# Mutating a nanobody against an SMI1/KNR4 family protein

The target is an SMI1/KNR4 family protein from Actinomycetes, possibly a single domain of the full protein.

Target sequence: MKERLTWPVLLGMAISTKGEMEQQGNYLGGVTLPREKAAELAVVDFERSIGEVLPSSYRSFLLHANGWEEFFYTMDLFGLPELLGRGKWRHASFLLQTYSDEGDLCDSGLEIDGLIPVAANQGRDLVVTVREGWPGAGATVWFDGGVIGRFSDFQEFFEHVVDMERAYLARGSSKP

Starting nanobody (VHH) sequence: EVQLVESGGGLVQAGGSLRLSCVASGITFGNGLVAWYRQPPGNERDWVATIYGDHTEYADSVKGRFTVSRDNAKNTLYLQMNSLEPEDTATYYCWDFRRNIWGQGTLVTVSS

The predicted pose of the binder on its target:
């Protein structure tokens, strides 16, 4: 079984991929950088306030990047600021309730109380991770009008986006 | 049934003060993460302040003027609003992170 890539390597790959896309002029989204890592004490204080630890993959991401604005087109990866109410959190909260009301969570075997939004845009894109203490803790699901991706954890979701961008880059790399 | 009910809104002159309350039933705030948002007329709902454990965070536009607090014996979240400006006119909502629930809102109107 192959060992998983570390967050410093994954972040470096994501940054490099976006830089290559920008040089080709083919990237339609903005090119941004991840935020500085969250302090471990800040993560611990947040976890104490919600009465649970964060799913390990997402928690580890925060300790290397405290979110990433416009990580994929207009989709932000959430850090502690969003979980505390800043940024696109209000829209993510609205989307979560909307998908619940429309039956999309139930149809996917998910319960609203067991989920944390971890990425969103201002449209229909919502990424959630299953809370610790719930069945399937750490599982990560991407919604856009319905489920468009299911991942074992946040890192697998992140890797999927990088893989999509690398595939796009390969198709568009006819330029010298 | 889980409910959050805001109160304390009203009409106030610029420079004045108001204290909003949010009473929870069906859940206990405790040290949990709870927040105030506001929706100005014709605009999107904006984050105002969050309290979690012993920590508070504020939007830049209200920092120094607003204070969020809670009284766990009354299961109530407060927003003390001082030095009110017409731009603070909005419906103010209470929100609970753990259950992702909102109150019905309380209207604050600040006249010039």
């Amino acid at each position: 079984m192959k060992e998983r890539l570390t967050w410093p390597v994954l972040l470096g790959m994501a940054i490099s991929t976006k830089g290559e896309m920008e040089q080709q002029g083919n990237y339609l989204g903005g090119v941004t950088l991840p935020r500085e890592k969250a302090a471990e004490l800040a993560v611990v204080d947040f976890e104490r306030s919600i009465g649970e630890v964060l799913p390990s993959s997402y928690r580890s991401f925060l300790l290397h990047a405290n979110g990433w604005e416009e990580f994929f087109y207009t989709m932000d990866l959430f850090g502690l600021p969003e979980l505390l109410g800043r940024g696109k959190w209000r829209h993510a909260s609205f989307l979560l309730q909307t998908y619940s009301d429309e039956g999309d969570l139930c149809d996917s075997g998910l319960e609203i109380d067991g989920l944390i939004p971890v990425a969103a845009n201002q449209g229909r894109d919502l990424v959630v991770t299953v809370r610790e203490g719930w069945p399937g803790a750490g599982a990560t699901v991407w919604f856009d009008g319905g489920v468009i991706g299911r991942f074992s954890d946040f890192q697998e979701f992140f890797e999927h986006v990088v893989d999509m961008e690398r595939a796009y880059l390969a198709r568009g790399s006819s330029k010298p | 049934e889980v409910q959050l009910v805001e109160s304390g809104g009203g009409l106030v002159q610029a420079g004045g003060s108001l204290r909003l309350s949010c009473v929870a039933s069906g859940i206990t705030f405790g040290n949990g993460l709870v927040a105030w948002y506001r929706q100005p007329p014709g605009n999107e709902r904006d984050w105002v302040a969050t309290i979690y454990g012993d920590h508070t965070e504020y939007a830049d536009s209200v920092k120094g003027r607003f204070t969020v607090s809670r009284d766990n014996a009354k299961n109530t979240l407060y927003l003390q609003m001082n030095s009110l400006e017409p731009e603070d006119t909005a419906t103010y909502y209470c929100w609970d992170f753990r259950r992702n629930i909102w109150g019905q809102g309380t209207l604050v109107t600040v006249s010039s």

The site is largely helical. It combines the target's nonpolar F46, I50, L83, L84 and W89 with the polar or charged D45, S49, R90 and S93. Target loops contribute G85, R86, D113 and R131, and a strand contributes I116. The nanobody meets this surface with all three CDRs and part of its framework.

Numbering runs sequentially along each chain and follows no antibody scheme. All structures and binding effects here are computed, so however plausible, they remain unmeasured predictions. Every mutation is in the binder, and each variant is compared with its parent, the best design up to that point.

## Variant 1: R98K

R98 in CDR3 hydrogen-bonds to the backbone of target I50. Its own backbone bonds to target R131, whose positive charge lies close to that of R98.

With lysine here, predicted affinity falls, and the starting design remains the parent. The variant cannot be placed reliably on the target. Losing arginine's bond to I50 may matter in this background, but no dependable contacts are available to confirm it.

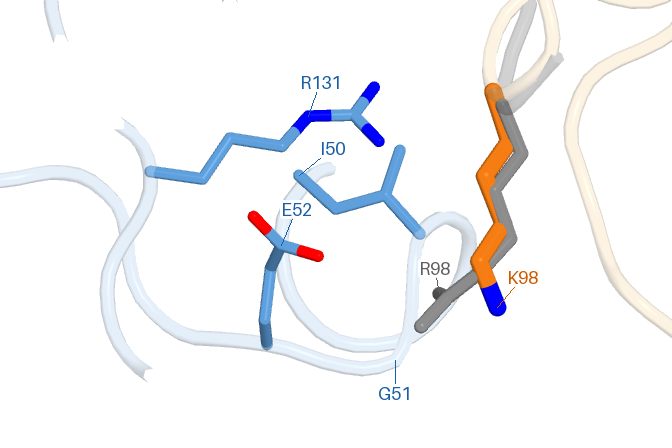
R98K overlaid on the parent's pose, with the old side chain in gray, the new one in orange and target I50, G51, E52 and R131 in blue. Only one of the repeated predictions is pictured each time, with dashes for its possible hydrogen bonds; a bond that most other predictions lack is treated as absent in the text.

## Variant 2: G53Q/A59E/R98W/R99N

In CDR2, G53 grazes target S49 and A59 has no persistent contact. In CDR3, R98 bonds to target I50 and R131, while R99 forms a salt bridge with target D113.

The combination is predicted to destabilize the complex severely and is dropped. No trustworthy binding geometry emerges. Neutral asparagine cannot keep the salt bridge, and glutamine and tryptophan add bulk, but their separate effects are unknown.

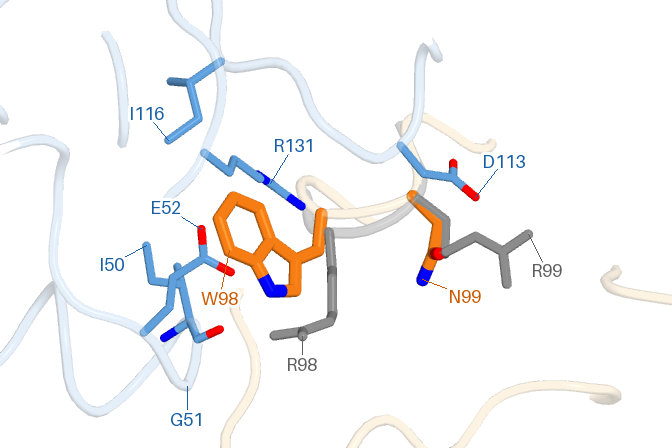
R98W and R99N superimposed on the parent's pose, with target I50, G51, E52, D113, I116 and R131.

## Variant 3: F29L/D54G/R98K/R99K

Neither F29 in CDR1 nor D54 in CDR2 touches the target consistently. R98 engages target I50 and R131, and R99 rests against target D113 and pairs with its charge.

Predicted affinity rises, and all four mutations pass into the new parent. K98 keeps the backbone bond to R131 but loses the bond to I50, and the close approach of like charges disappears. K99 preserves the salt bridge. L29 and G54 stay out of contact, while binder L33 now reaches target I50.

Relief of charge repulsion is a tempting explanation, yet R98K alone was unfavorable. The other mutations may offset its cost or alter the loops so that lysine fits, and none can be credited individually.

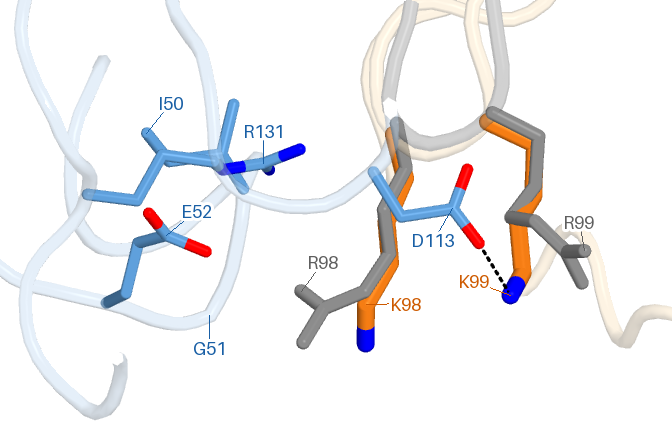
R98K and R99K beside target I50, G51, E52, D113 and R131.

## Variant 4: T50Q/Y52G/F97I/N100T

In CDR2, T50 hydrogen-bonds to the backbone of target L84, and Y52 lies against target S49 and L84. In CDR3, F97 sits among target F46, I50 and W89, and N100 bonds to target S93.

A steep fall in predicted affinity leaves the parent unchanged. The variant's placement is uncertain. Removing two aromatic rings plausibly leaves nonpolar target surface poorly covered, although the mutations at 50 and 100 could also contribute.

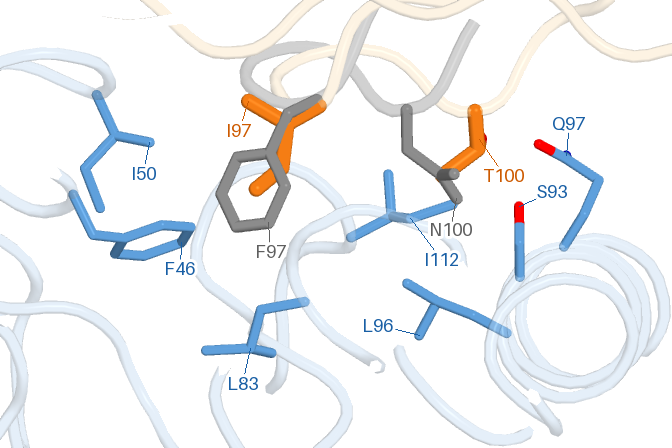
F97I and N100T overlaid on the parent's pose, among target F46, I50, L83, S93, L96, Q97 and I112.

## Variant 5: L33V

L33 in CDR1 contacts target F46, I50 and L84, and shares a backbone-to-backbone hydrogen bond with target S49.

Valine is predicted to stabilize the complex and is carried forward. It still touches F46 and L84 but no longer reaches I50 or bonds to S49. Instead, the backbone of binder G53 bonds to S49. Some binder contacts lapse elsewhere: E44's packing against target R90, W47's bond to target L84 and Y58's bond to target R86.

The shorter side chain may let CDR2 settle more closely against the helix bearing S49, with a better fit outweighing the lost contacts.

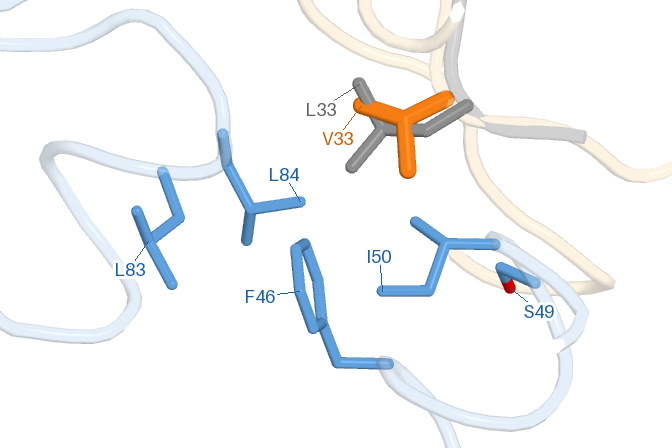
L33V with target F46, S49, I50, L83 and L84.

## Variant 6: N31S/G32S/Y52R/K99R

N31 and G32 in CDR1 only brush target S49. Y52 covers target S49 and L84, and K99 pairs with target D113.

Predicted affinity drops sharply, so the mutations are discarded. The modelled complex has no well-defined arrangement. Arginine at 99 already formed the salt bridge in the starting design, which makes Y52R a likelier suspect: it puts a charge where a ring covered a leucine. Effects from the CDR1 mutations cannot be excluded.

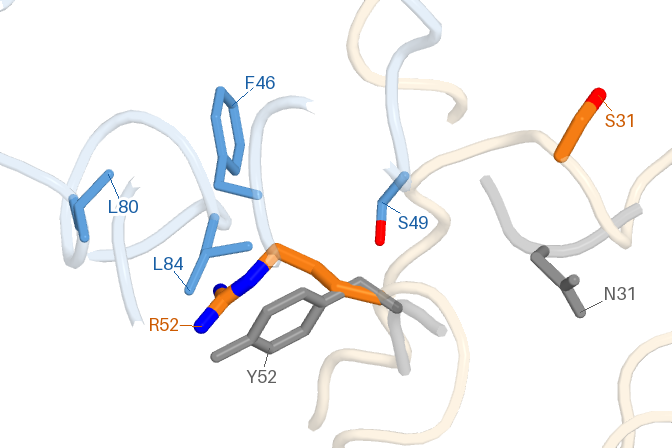
Y52R and N31S placed on the parent's pose, near target F46, S49, L80 and L84.

## Variant 7: V34S

V34 in CDR1 follows the interface residue V33 but has no lasting target contact itself.

This mutation raises predicted affinity, and the variant becomes the parent. S34 also stays clear of the target. Binder K99 now lies against target D113 in addition to forming its salt bridge, while binder F97 loses contact with target L83. These shifts do not clearly explain the gain, which may arise indirectly through loop positioning.

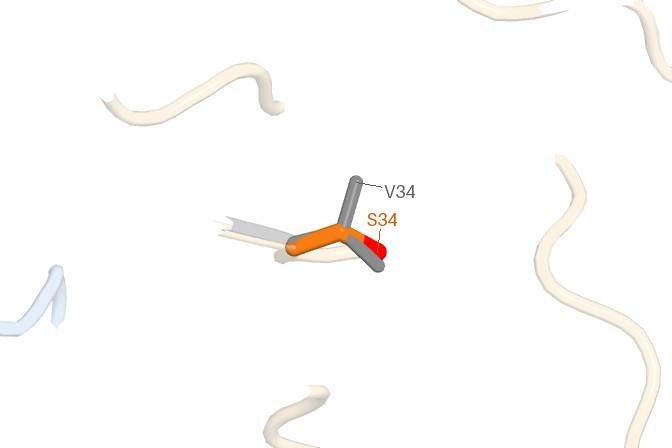
V34S, with no target residue near enough to be drawn.

## Variant 8: W95F

W95 in CDR3 rests against another tryptophan, target W89.

Phenylalanine is predicted to destabilize the complex greatly, and W95 stays. F95 still touches W89 and also meets target S93, but the surrounding interface rearranges. Binder W47 and F97 gain contacts with target L84, and Y52 gains one with target F46. Meanwhile, binder V33 loses both F46 and L84, and G53 loses its bond to target S49.

The larger indole ring may hold the nanobody at an angle that seats CDR1 and CDR2. Keeping an aromatic ring here does not appear to be enough.

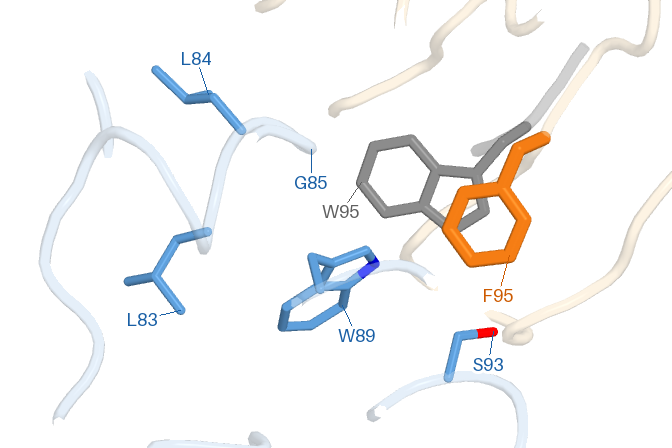
W95F beside target L83, L84, G85, W89 and S93.

## Variant 9: Y52I/G53F/W95F/K99L

Y52 contacts target S49 and L84, and the G53 backbone bonds to S49. W95 meets target W89, while K99 forms the salt bridge with target D113.

Together these mutations bring a large fall in predicted affinity, and none is kept. No reliable bound structure is obtained. W95F was already costly alone, leucine cannot pair with a charge, and phenylalanine at 53 may crowd the target helix, so several causes are possible.

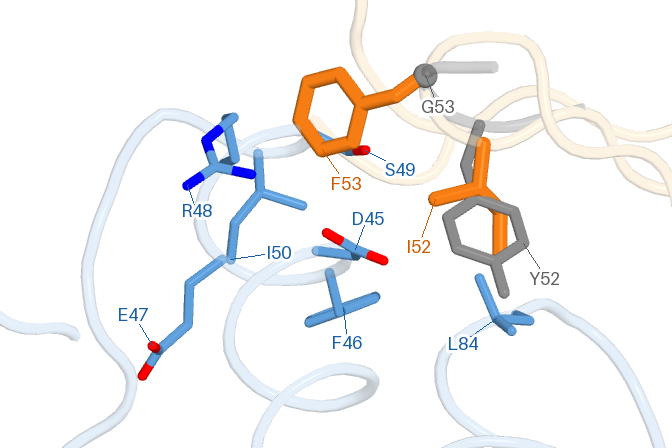
Y52I and G53F superimposed on the parent's pose, with target D45, F46, E47, R48, S49, I50 and L84.

## Variant 10: V33L

V33 touches target F46 and L84. This mutation restores the original leucine, now next to binder S34.

The reversal is predicted to destabilize the complex strongly, so valine remains. L33 regains target I50, and binder W47 again bonds to the backbone of target L84. However, binder G53 loses its bond to target S49, and N100 no longer lies snugly against target S93.

This mirrors variant 5. In both backgrounds valine is favored and comes with the G53 bond, supporting the idea that leucine's extra length holds CDR2 out of position.

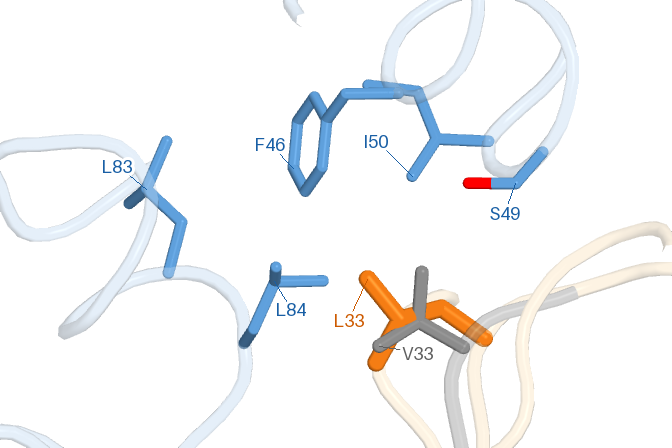
V33L among target F46, S49, I50, L83 and L84.

## Variant 11: K99S

K99 lies along target D113 and forms a salt bridge with it.

Predicted affinity falls steeply with serine, and the parent keeps its lysine. S99 makes no consistent target contact. Target S93 also loses its packing with binder N100 and its hydrogen bond with binder W102. A long, positive side chain probably anchors CDR3 at D113 and thereby steadies the residues that follow.

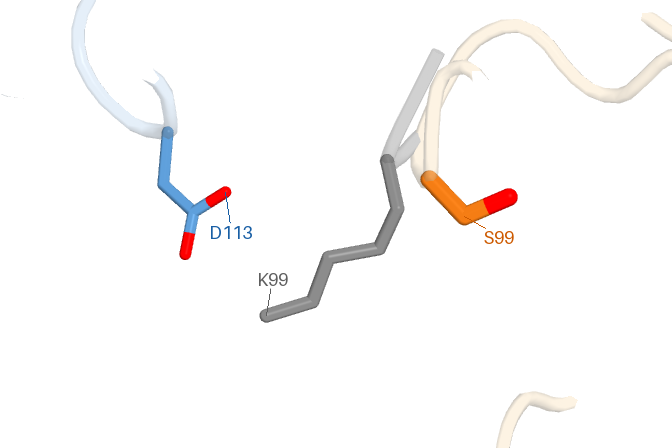
K99S and target D113.

## Variant 12: T50V

Binder T50 touches target L84 and hydrogen-bonds to its backbone. Valine has nearly the same shape, with a methyl group in place of the hydroxyl.

Predicted affinity is essentially unchanged, and the parent is retained. V50 keeps the L84 contact without the hydrogen bond, while binder W47 picks up a bond to that backbone. Binder Y37 gains contact with target R90, though R45 brings a like charge near it. Packing loosens between binder Y52, K99 and N100 and target S49, D113 and S93, respectively. The hydroxyl seems dispensable, perhaps because W47 compensates.

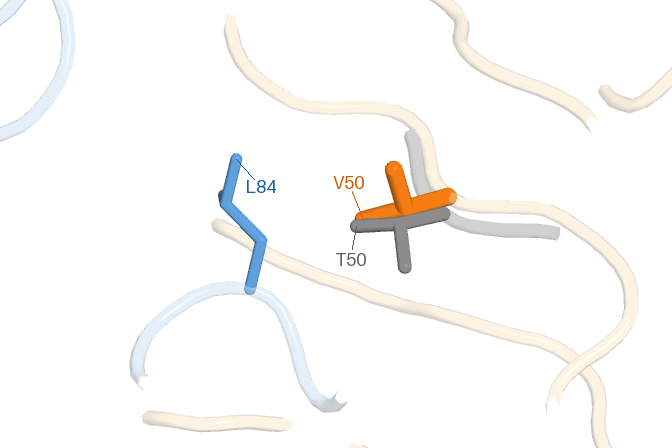
T50V next to target L84.

## Variant 13: T50I

T50, which sits against target L84 and bonds to its backbone, is replaced by isoleucine, one carbon larger than valine.

The result is a large predicted destabilization, and threonine stays. The new contacts cannot be assigned with confidence. Since valine also lacks the hydroxyl and is tolerated, added bulk is the more likely cause.

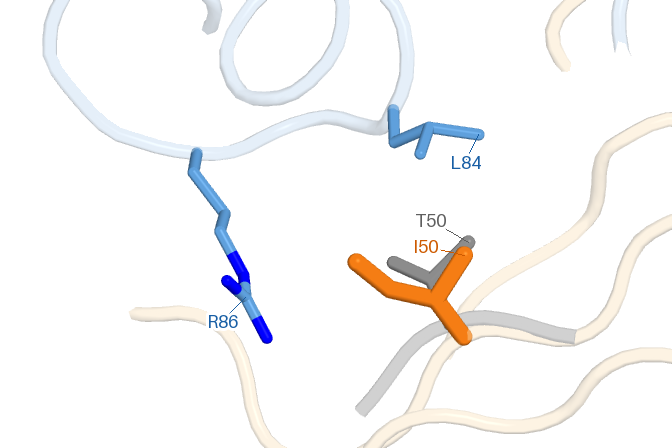
T50I with target L84 and R86.

## Variant 14: T50M

Here the same threonine beside target L84 becomes methionine, which is longer, unbranched and flexible.

Predicted affinity again falls far below the parent's, and the mutation is dropped. No convincing bound arrangement is found. Flexibility apparently cannot make up for size, which suggests that position 50 has little spare room. The glutamine in variant 4 fits this reading, although it was not tested alone.

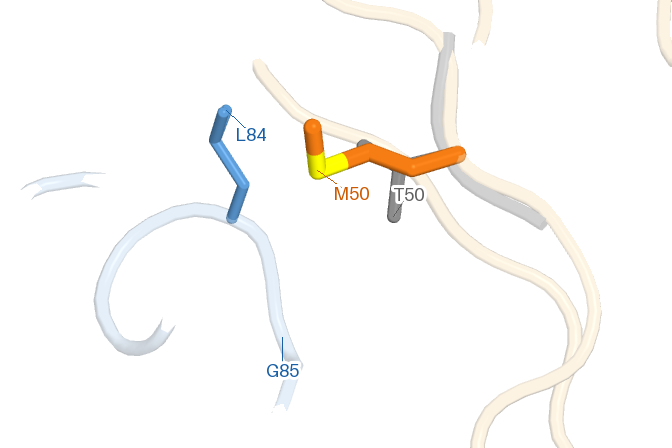
T50M overlaid on the parent's pose, beside target L84 and G85.

## Variant 15: H55K

H55 in CDR2 leans on target D45 and hydrogen-bonds to it.

Lysine leaves predicted affinity about where it was, so the parent keeps histidine. K55 forms a salt bridge with D45 in place of the earlier contacts. The charge attraction may be offset by lost packing and the cost of ordering a flexible side chain.

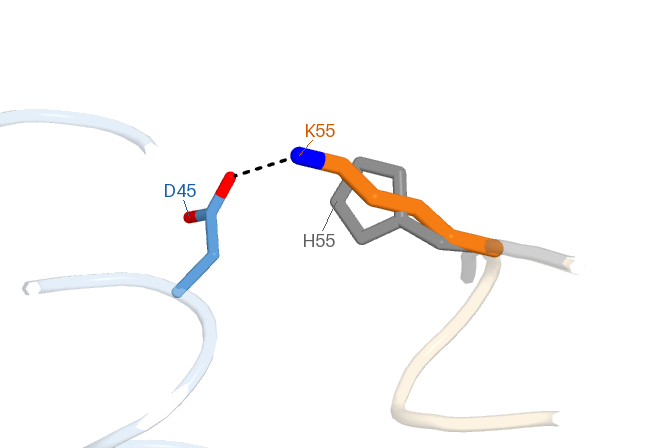
H55K facing target D45.

## The resulting design: F29L/L33V/V34S/D54G/R98K/R99K

The best design is variant 7, which also carries the mutations of variants 3 and 5. Its predicted affinity is far above that of the starting nanobody, and its interface is modelled with confidence.

Final sequence: EVQLVESGGGLVQAGGSLRLSCVASGITLGNGVSAWYRQPPGNERDWVATIYGGHTEYADSVKGRFTVSRDNAKNTLYLQMNSLEPEDTATYYCWDFKKNIWGQGTLVTVSS

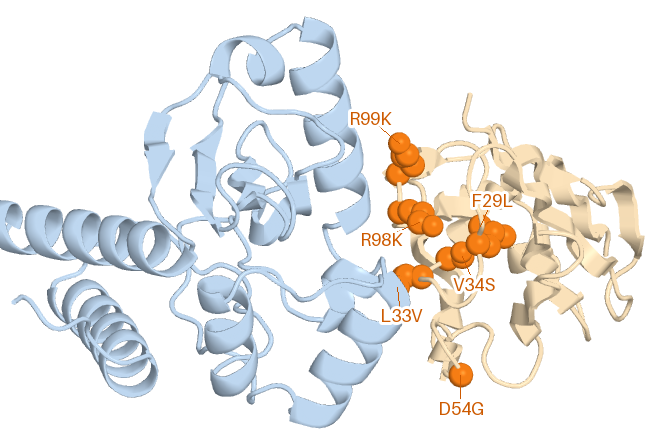
The whole final complex, with the target in pale blue, the binder in pale orange and side chains that differ from the start as orange spheres.

## What this target wants from a binder

The predictions favor closely sized side chains over the target's nonpolar surface. Binder V33 covers target F46 and L84, and W95 meets target W89. Binder Y52 adds a ring against target S49 and L84, and F97 adds one against target F46, I50, W89 and I116. Both look worth keeping, though they were changed only alongside other residues. Binder position 50 suits a small branched residue, either threonine or valine.

Among polar contacts, the clearest preference is for a long, positive side chain at binder position 99, opposite target D113. The favored design also bonds the G53 backbone to target S49, the K98 backbone to target R131, and N100 and W102 to target S93. Histidine and lysine at 55 serve target D45 about equally. Framework residues Y37, E44, R45 and W47 engage target G85, R86 and R90, but were never varied.

The changes to avoid, according to these predictions, are extra bulk at binder positions 33 and 50, a smaller ring at 95, and a short, neutral side chain at 99.